User: An aspartate on my target, pyridoxamine 5-phosphate oxidase from Vibrio, offers a negative charge at the edge of a mostly helical site. How does a nanobody engage that surface?

Target sequence: MSINLSNLSASEKNKIELDKQASFLVWKLREAKAGPDEIDQAAAKIADDEEQASFLESVAKYKRVMGVA

Starting nanobody: QVQLVESGGGLVQPGGSLRLSCAASGFTIEVRVMGWFRQDPGKEREFVAALGPIFGRTAYADSVKGRFTISRDNAKNTLYLQMNNPKPEDTAVYYCARARGALITSTAEEYNYWGQGTQVTVSS

Predicted starting complex, target first:
Amino acid sequence: MSINLSNLSASEKNKIELDKQASFLVWKLREAKAGPDEIDQAAAKIADDEEQASFLESVAKYKRVMGVA
Amino acid sequence: QVQLVESGGGLVQPGGSLRLSCAASGFTIEVRVMGWFRQDPGKEREFVAALGPIFGRTAYADSVKGRFTISRDNAKNTLYLQMNNPKPEDTAVYYCARARGALITSTAEEYNYWGQGTQVTVSS
């Protein structure tokens, strides 16, 4: 029996895309091309509670990795 | 399972200070809107303060602005309410709560997880 990773759920695929978005937005913060309000607004557009929390966890992760205060 | 456990309540003198704590488990406090509410017997819960995710935007009820400070310690996954210069009208049961969405709100119906509360009594 094998596990087919191509069968990721829609939510799992959404979380992967949201992680990329979080990385980009934190990069914009570091470059002074966006402010924290843009992060809050992006989070507010995410309807699913678990996807929203995942996006914000990714933002927190990328803040640490990129040294953004 | 989401749990919120308040502590730090008790008797405090006018002009003193008290810090309430809310230990959160089952989720990461940094990525949620968190709030403090209070309730007198026989009355509805009253908004006190809220703290937004990540960057920590705050909102306060007018009655507590300049006296109370909401904050969090992400490493301890704990929310705080620092109560400076408390008054007898601040006497209430204080509740920690987590909102269902990412936007700060003073509306109790937007909070879907609640602690058991901790009593604060300000003597006269």
């Amino acid at each position: 029996m094998s596990i087919n990773l191509s069968n990721l759920s829609a939510s799992e695929k959404n979380k992967i895309e949201l992680d990329k978005q979080a990385s980009f937005l934190v990069w914009k913060l570091r470059e002074a091309k966006a402010g924290p309000d843009e992060i809050d607004q992006a989070a507010a557009k995410i309807a699913d509670d678990e996807e929203q929390a995942s996006f914000l966890e990714s933002v927190a992760k990328y803040k640490r990795v990129m040294g953004v205060a | 399972q989401v749990q919120l456990v308040e502590s730090g309540g008790g008797l405090v003198q006018p002009g003193g200070s008290l810090r309430l704590s809310c230990a959160a488990s089952g989720f990461t406090i940094e990525v949620r809107v968190m709030g403090w509410f209070r309730q007198d017997p026989g009355k509805e819960r009253e908004f006190v303060a809220a703290l937004g995710p990540i960057f920590g935007r705050t909102a306060y009820a007018d009655s507590v602005k300049g006296r109370f400070t909401i904050s969090r310690d992400n490493a301890k996954n704990t929310l705080y309410l620092q109560m400076n210069n408390p008054k007898p009208e601040d006497t209430a049961v204080y509740y920690c709560a987590r909102a269902r969405g990412a936007l700060i709100t003073s509306t109790a119906e937007e909070y879907n997880y609640w602690g058991q509360g901790t009593q604060v009594t300000v003597s006269s």

Reply: All structures and binding effects here are computed, and none is an experimental measurement. Numbering runs sequentially along each chain, without an antibody scheme.

That aspartate, Asp49, forms a salt bridge with the binder's Arg32 in CDR1. The binder's Val31, Pro53 and Ile54 gather around target Leu56, while its Phe55 lies against target Leu29, Pro36, Ile39 and Lys63. From CDR3, Ala102 and Leu103 reach target Ala43, Gln52 and Ala44.

User: The first candidate, R32L, replaces the arginine paired with target Asp49. True or false: it would boost predicted affinity.

Reply: False; predicted affinity falls sharply, and no reliable binding pose emerges. Leucine is shorter and uncharged, so it may leave this acidic patch without a suitable partner.

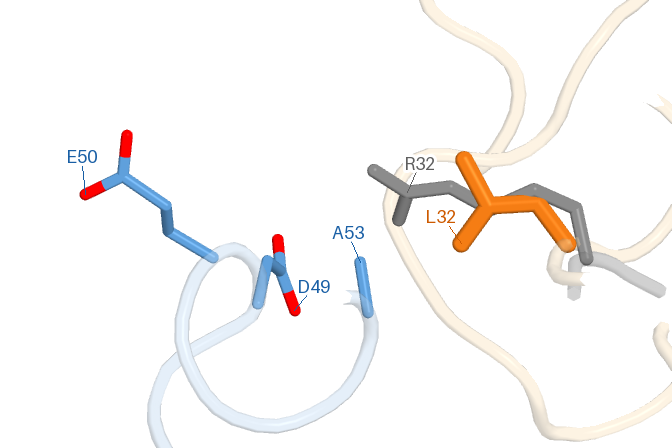
R32L near target Asp49, Glu50 and Ala53, with the old side chain gray, the new one orange and target residues blue. The close-ups each come from a single predicted structure, whose polar contacts are dashed; the discussion ignores those that don't recur across predictions.

User: Would R32I, at that same salt bridge, leave the binder binding any differently?

Reply: Yes, far more weakly in the prediction, again without a trustworthy pose. Branching closer to the backbone apparently does nothing to replace arginine's reach. The starting sequence remains the working design.

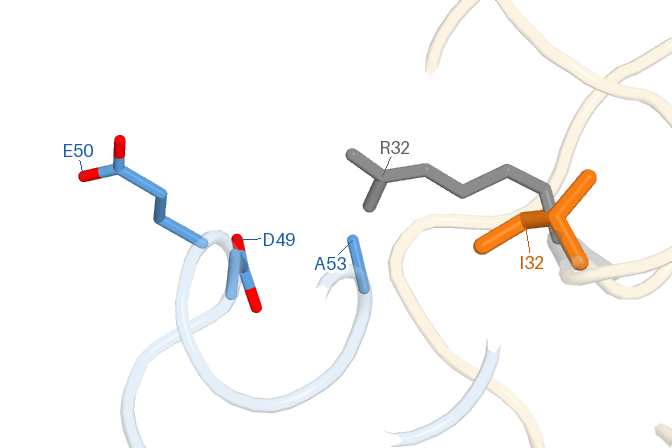
R32I beside target Asp49, Glu50 and Ala53.

User: Gly101 in CDR3 only grazes target Gln52. Does G101M make the association less stable?

Reply: No, the modelled association becomes much more stable. Met101 rests against target Asp49, probably filling space that glycine leaves empty. The gain comes even though, in this model, binder Arg32 loses its Asp49 bridge, and binder Phe55 and Ala102 lose touch with target Lys63 and Ala43, respectively. G101M enters the working design.

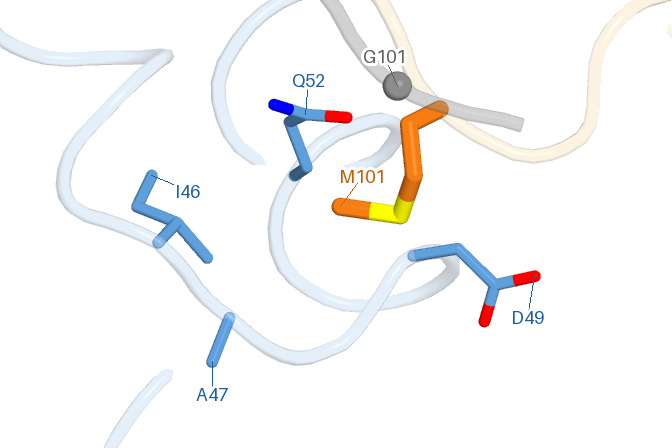
G101M with target Ile46, Ala47, Asp49 and Gln52.

User: Thr28 in CDR1 just brushes target Glu57. What would you expect from T28N?

Reply: Expect stronger binding, probably. Asn28 sits against Glu57 and hydrogen-bonds to it. Its amide extends farther than threonine's hydroxyl, which plausibly brings a donor within range of the carboxylate. This swap is carried forward too.

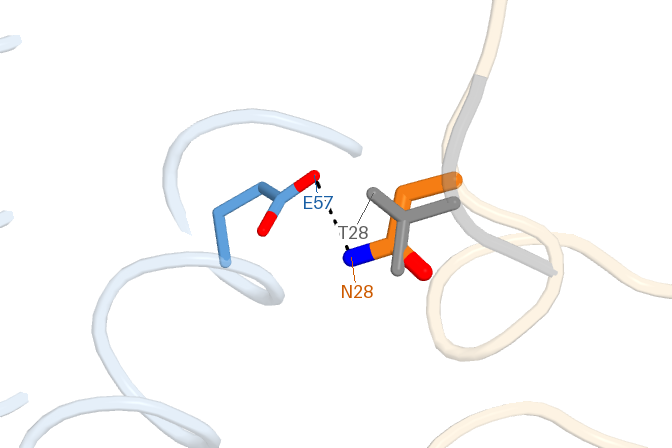
T28N next to target Glu57.

User: In the working design, Arg32 now bridges target Asp49 and Glu50. Tell me whether R32K affects binding.

Reply: It seems to: predicted binding weakens greatly. Lys32 makes only glancing contact with target Asp49 and Ala53, and binder Met101 leaves Asp49. New contacts from binder Phe55 to target Lys63 and binder Arg57 to target Asp37 don't compensate. Positive charge alone appears insufficient, perhaps because lysine lacks arginine's broad, flat tip. Arg32 stays.

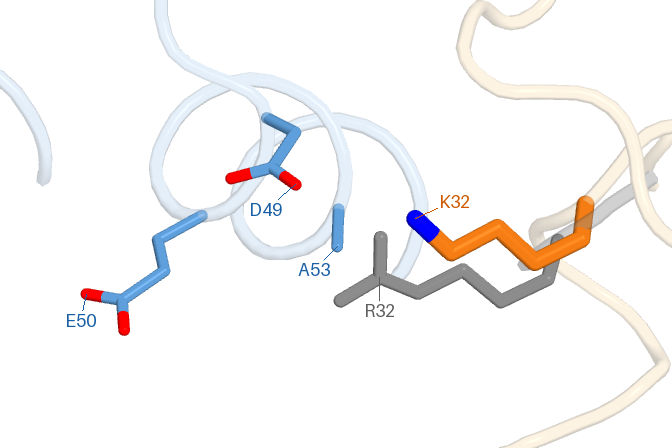
R32K facing target Asp49, Glu50 and Ala53.

User: Val31 in CDR1 nestles against target Ala53, Leu56 and Glu57. True or false: V31F would raise affinity.

Reply: False; computed affinity drops steeply. Phe31 touches target Leu56, Glu57 and Ala60, but binder Asn28 loses Glu57, hydrogen bond included, and binder Ile54 loses Ala60. The ring likely crowds its neighbors off the helix, so valine is kept.

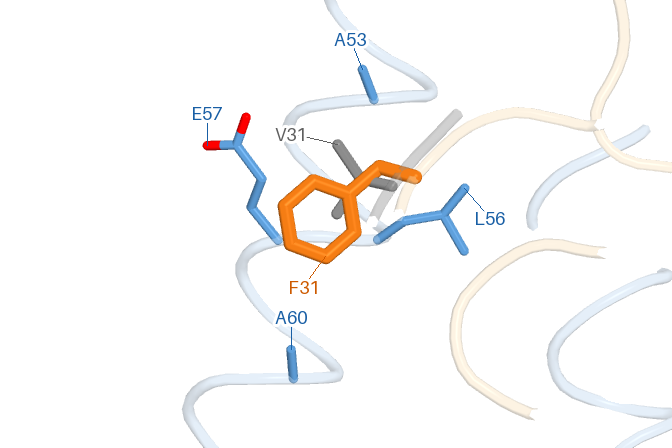
V31F among target Ala53, Leu56, Glu57 and Ala60.

User: In CDR3, Ala102 touches target Gln52 and hydrogen-bonds to it through the backbone, while Leu103 now has no lasting contact. Would A102S+L103S bind any differently?

Reply: Yes, more strongly, as predicted. Ser102 keeps alanine's contacts and adds a side-chain hydrogen bond to Gln52, while Ser103 skims target Ala44. The added bond could help, as could removing an exposed greasy side chain, but their shares can't be separated. Both swaps join the working design.

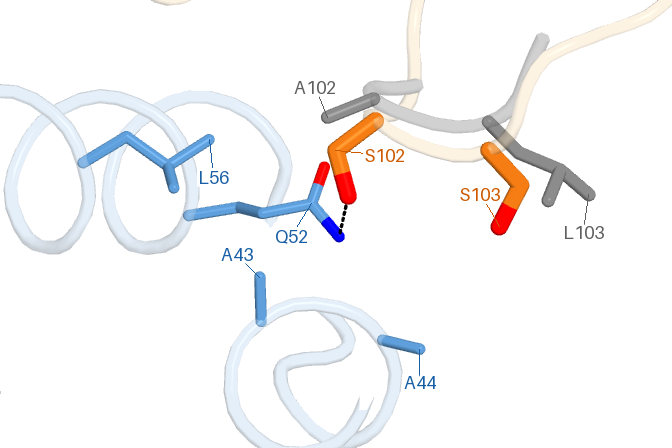
A102S+L103S with target Ala43, Ala44, Gln52 and Leu56.

User: Glu30 in CDR1 lightly touches target Ala60, and Arg32 currently pairs with target Glu50. Does E30D+R32K destabilize the complex?

Reply: Yes, the predicted complex is far less stable. Asp30 remains marginal at Ala60, and Lys32 grazes target Asp49 and Ala53 without a salt bridge, though binder Met101 gains target Ala47. R32K fares badly alone, so it could account for the loss, leaving E30D's effect unknown. Neither is adopted.

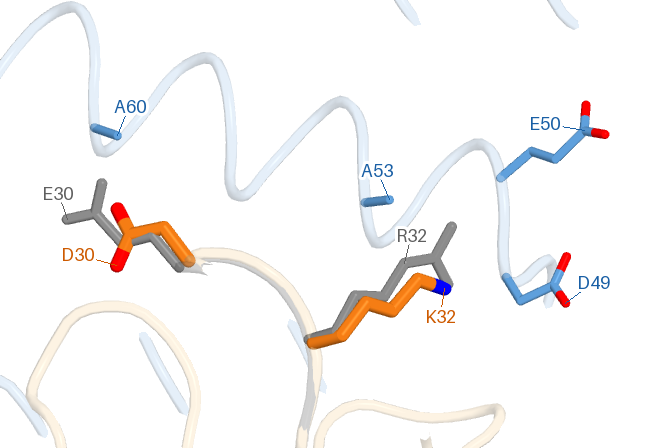
E30D+R32K with target Asp49, Glu50, Ala53 and Ala60.

User: Arg98 in CDR3 has only a faint contact with target Glu50. What would you expect from R98Y?

Reply: Expect much weaker binding, likely. Tyr98 finds no stable contact, binder Met101 loses target Asp49, and binder Ser102 loses its hydrogen bonds to target Gln52. Arg98 may hold the loop in shape or supply useful charge near the acidic patch. It stays.

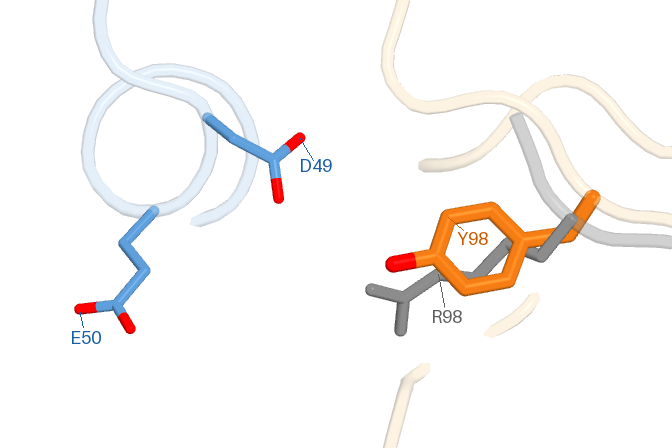
R98Y near target Asp49 and Glu50.

User: Arg57 in CDR2 now forms salt bridges with target Asp37 and Asp40. Tell me whether R57I affects binding.

Reply: It seems to: modelled binding weakens. Ile57 scarcely reaches Asp40, and the bridges are gone. A short hydrocarbon side chain presumably offers little to these carboxylates, so the working design retains arginine.

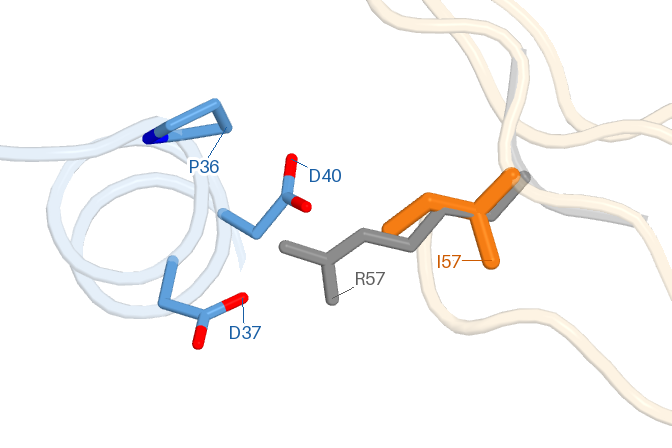
R57I beside target Pro36, Asp37 and Asp40.

User: Phe55 in CDR2 covers target Leu29, Pro36 and Ile39, and Ser102 hydrogen-bonds to target Gln52. True or false: F55N+S102N would boost affinity.

Reply: False; predicted affinity goes down substantially. Asn55 touches Pro36 and hydrogen-bonds to its backbone but gives up Leu29 and Ile39, while Asn102 preserves the Gln52 bonds. Binder Ile54 trades target Lys63 for Ile39, and binder Arg100 loses target Asp49. Uncovering the hydrophobic patch is a plausible cause, though neither swap is tested alone. Both are dropped.

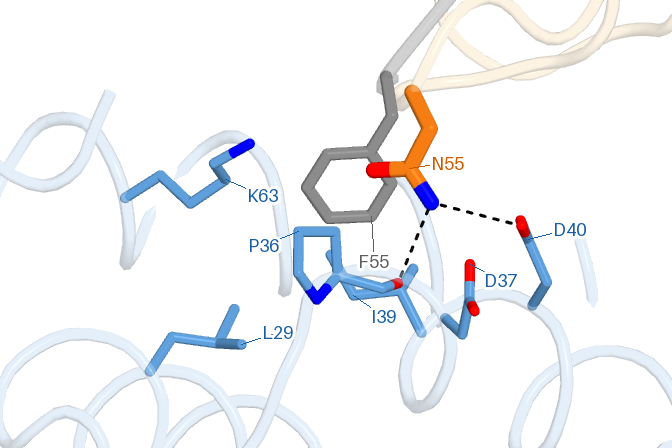
F55N with target Leu29, Pro36, Asp37, Ile39, Asp40 and Lys63.

User: Would R32F, replacing the arginine that bridges to target Glu50, bind any differently from the working design?

Reply: No, essentially no differently in the prediction. Phe32 lies against target Ala53, apparently making up for the lost bridge. Charge is therefore not indispensable here. Arginine and phenylalanine both have large, flat ends, which may be what leucine, isoleucine and lysine lack. With no clear gain, Arg32 remains.

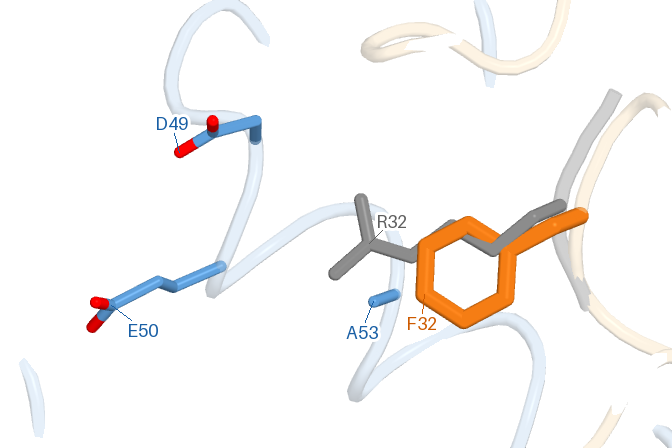
R32F near target Asp49, Glu50 and Ala53.

User: Val31 contacts target Leu56 and Glu57, and Arg100 in CDR3 leans on target Asp49. Does V31L+R100S make the association less stable?

Reply: Yes, the computed association is much less stable, with no dependable pose from which to read contacts. Leucine might crowd position 31, as phenylalanine seems to, or serine might leave Asp49 less covered. The cause is unresolved, and the working design is unchanged.

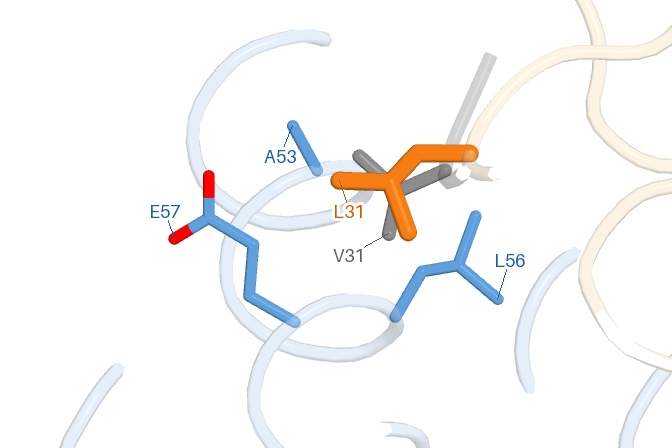
V31L beside target Ala53, Leu56 and Glu57.

User: Ser102 bonds to target Gln52 through both backbone and side chain. What would you expect from S102M?

Reply: Expect far weaker binding, probably. Met102 spreads across target Asp40, Ala43 and Gln52, but the hydrogen bonds vanish, and binder Arg100 loses target Asp49. Since even the backbone bond goes, the bulkier side chain probably displaces the loop. Serine stays.

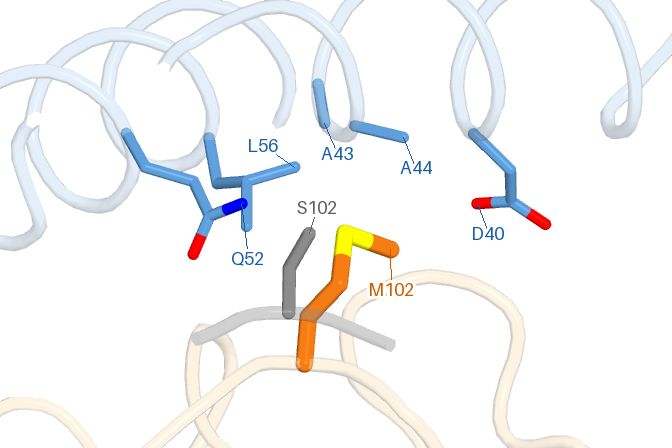
S102M among target Asp40, Ala43, Ala44, Gln52 and Leu56.

User: Tell me whether R32L affects binding in the present working design, where Arg32 pairs with target Glu50.

Reply: It seems to: predicted binding weakens sharply. Leu32 holds no consistent contact, and binder Arg100 and Met101 both come away from target Asp49. This suggests that position 32 also supports CDR3, in a way leucine cannot. The swap is set aside.

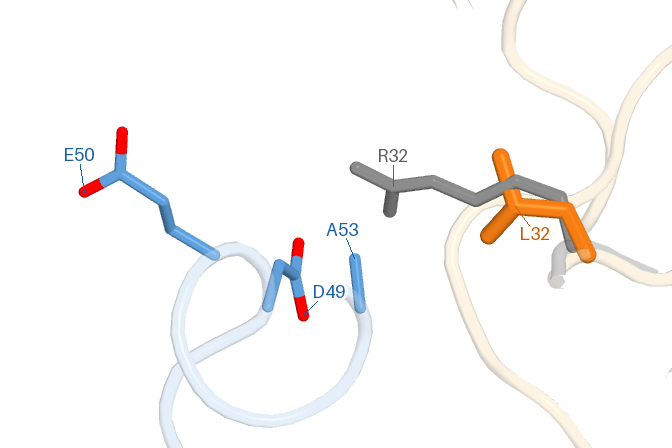
R32L with target Asp49, Glu50 and Ala53.

User: Met101 rests against target Asp49. True or false: M101F would increase affinity.

Reply: False; predicted affinity stays about level. Phe101 also lies against Asp49, and binder Arg100 gains a salt bridge to that residue without evident benefit. Either large side chain seems able to fill the space, and methionine is kept.

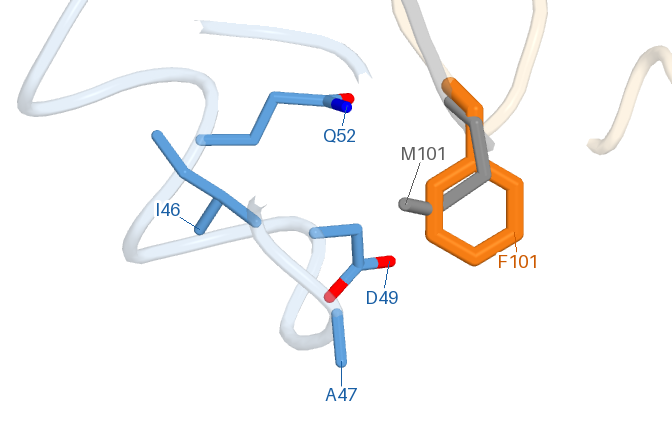
M101F with target Ile46, Ala47, Asp49 and Gln52.

User: Which design comes out best overall?

Reply: The one carrying T28N+G101M+A102S+L103S. It is predicted to bind far better than the start, and its interface is modelled with confidence.

Final sequence: QVQLVESGGGLVQPGGSLRLSCAASGFNIEVRVMGWFRQDPGKEREFVAALGPIFGRTAYADSVKGRFTISRDNAKNTLYLQMNNPKPEDTAVYYCARARMSSITSTAEEYNYWGQGTQVTVSS

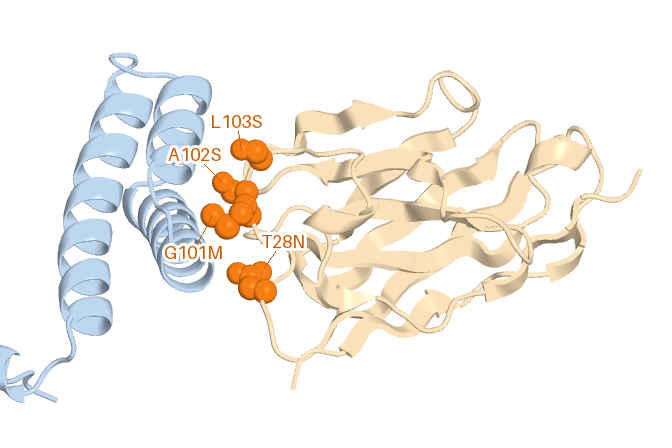
The final complex, with the target pale blue, the binder pale orange and side chains that differ from the start as orange spheres.

User: What does this target want from a binder?

Reply: The predictions favor hydrophobic contact along its helices, with polar partners for the surrounding acids and Gln52. Binder Val31, Pro53 and Ile54 cover target Leu56, and Phe55 covers the patch of target Leu29, Pro36 and Ile39. Binder Asn28 supplies a hydrogen-bond donor for target Glu57, and Arg57 supplies charge for target Asp37 and Asp40.

Around target Asp49, Glu50 and Ala53, the models prefer arginine or phenylalanine at binder position 32, methionine or phenylalanine at 101, and arginine kept at 98, with Arg100 also touching Asp49. A small polar residue at 102 suits target Gln52, though serine's benefit there is seen only together with Ser103.

The predictions argue against leucine, isoleucine or lysine at 32, an aromatic ring at 31, isoleucine at 57, tyrosine at 98 and methionine at 102. Bulk appears useful where it fills a gap, and costly where it pushes neighboring residues off their hydrogen bonds.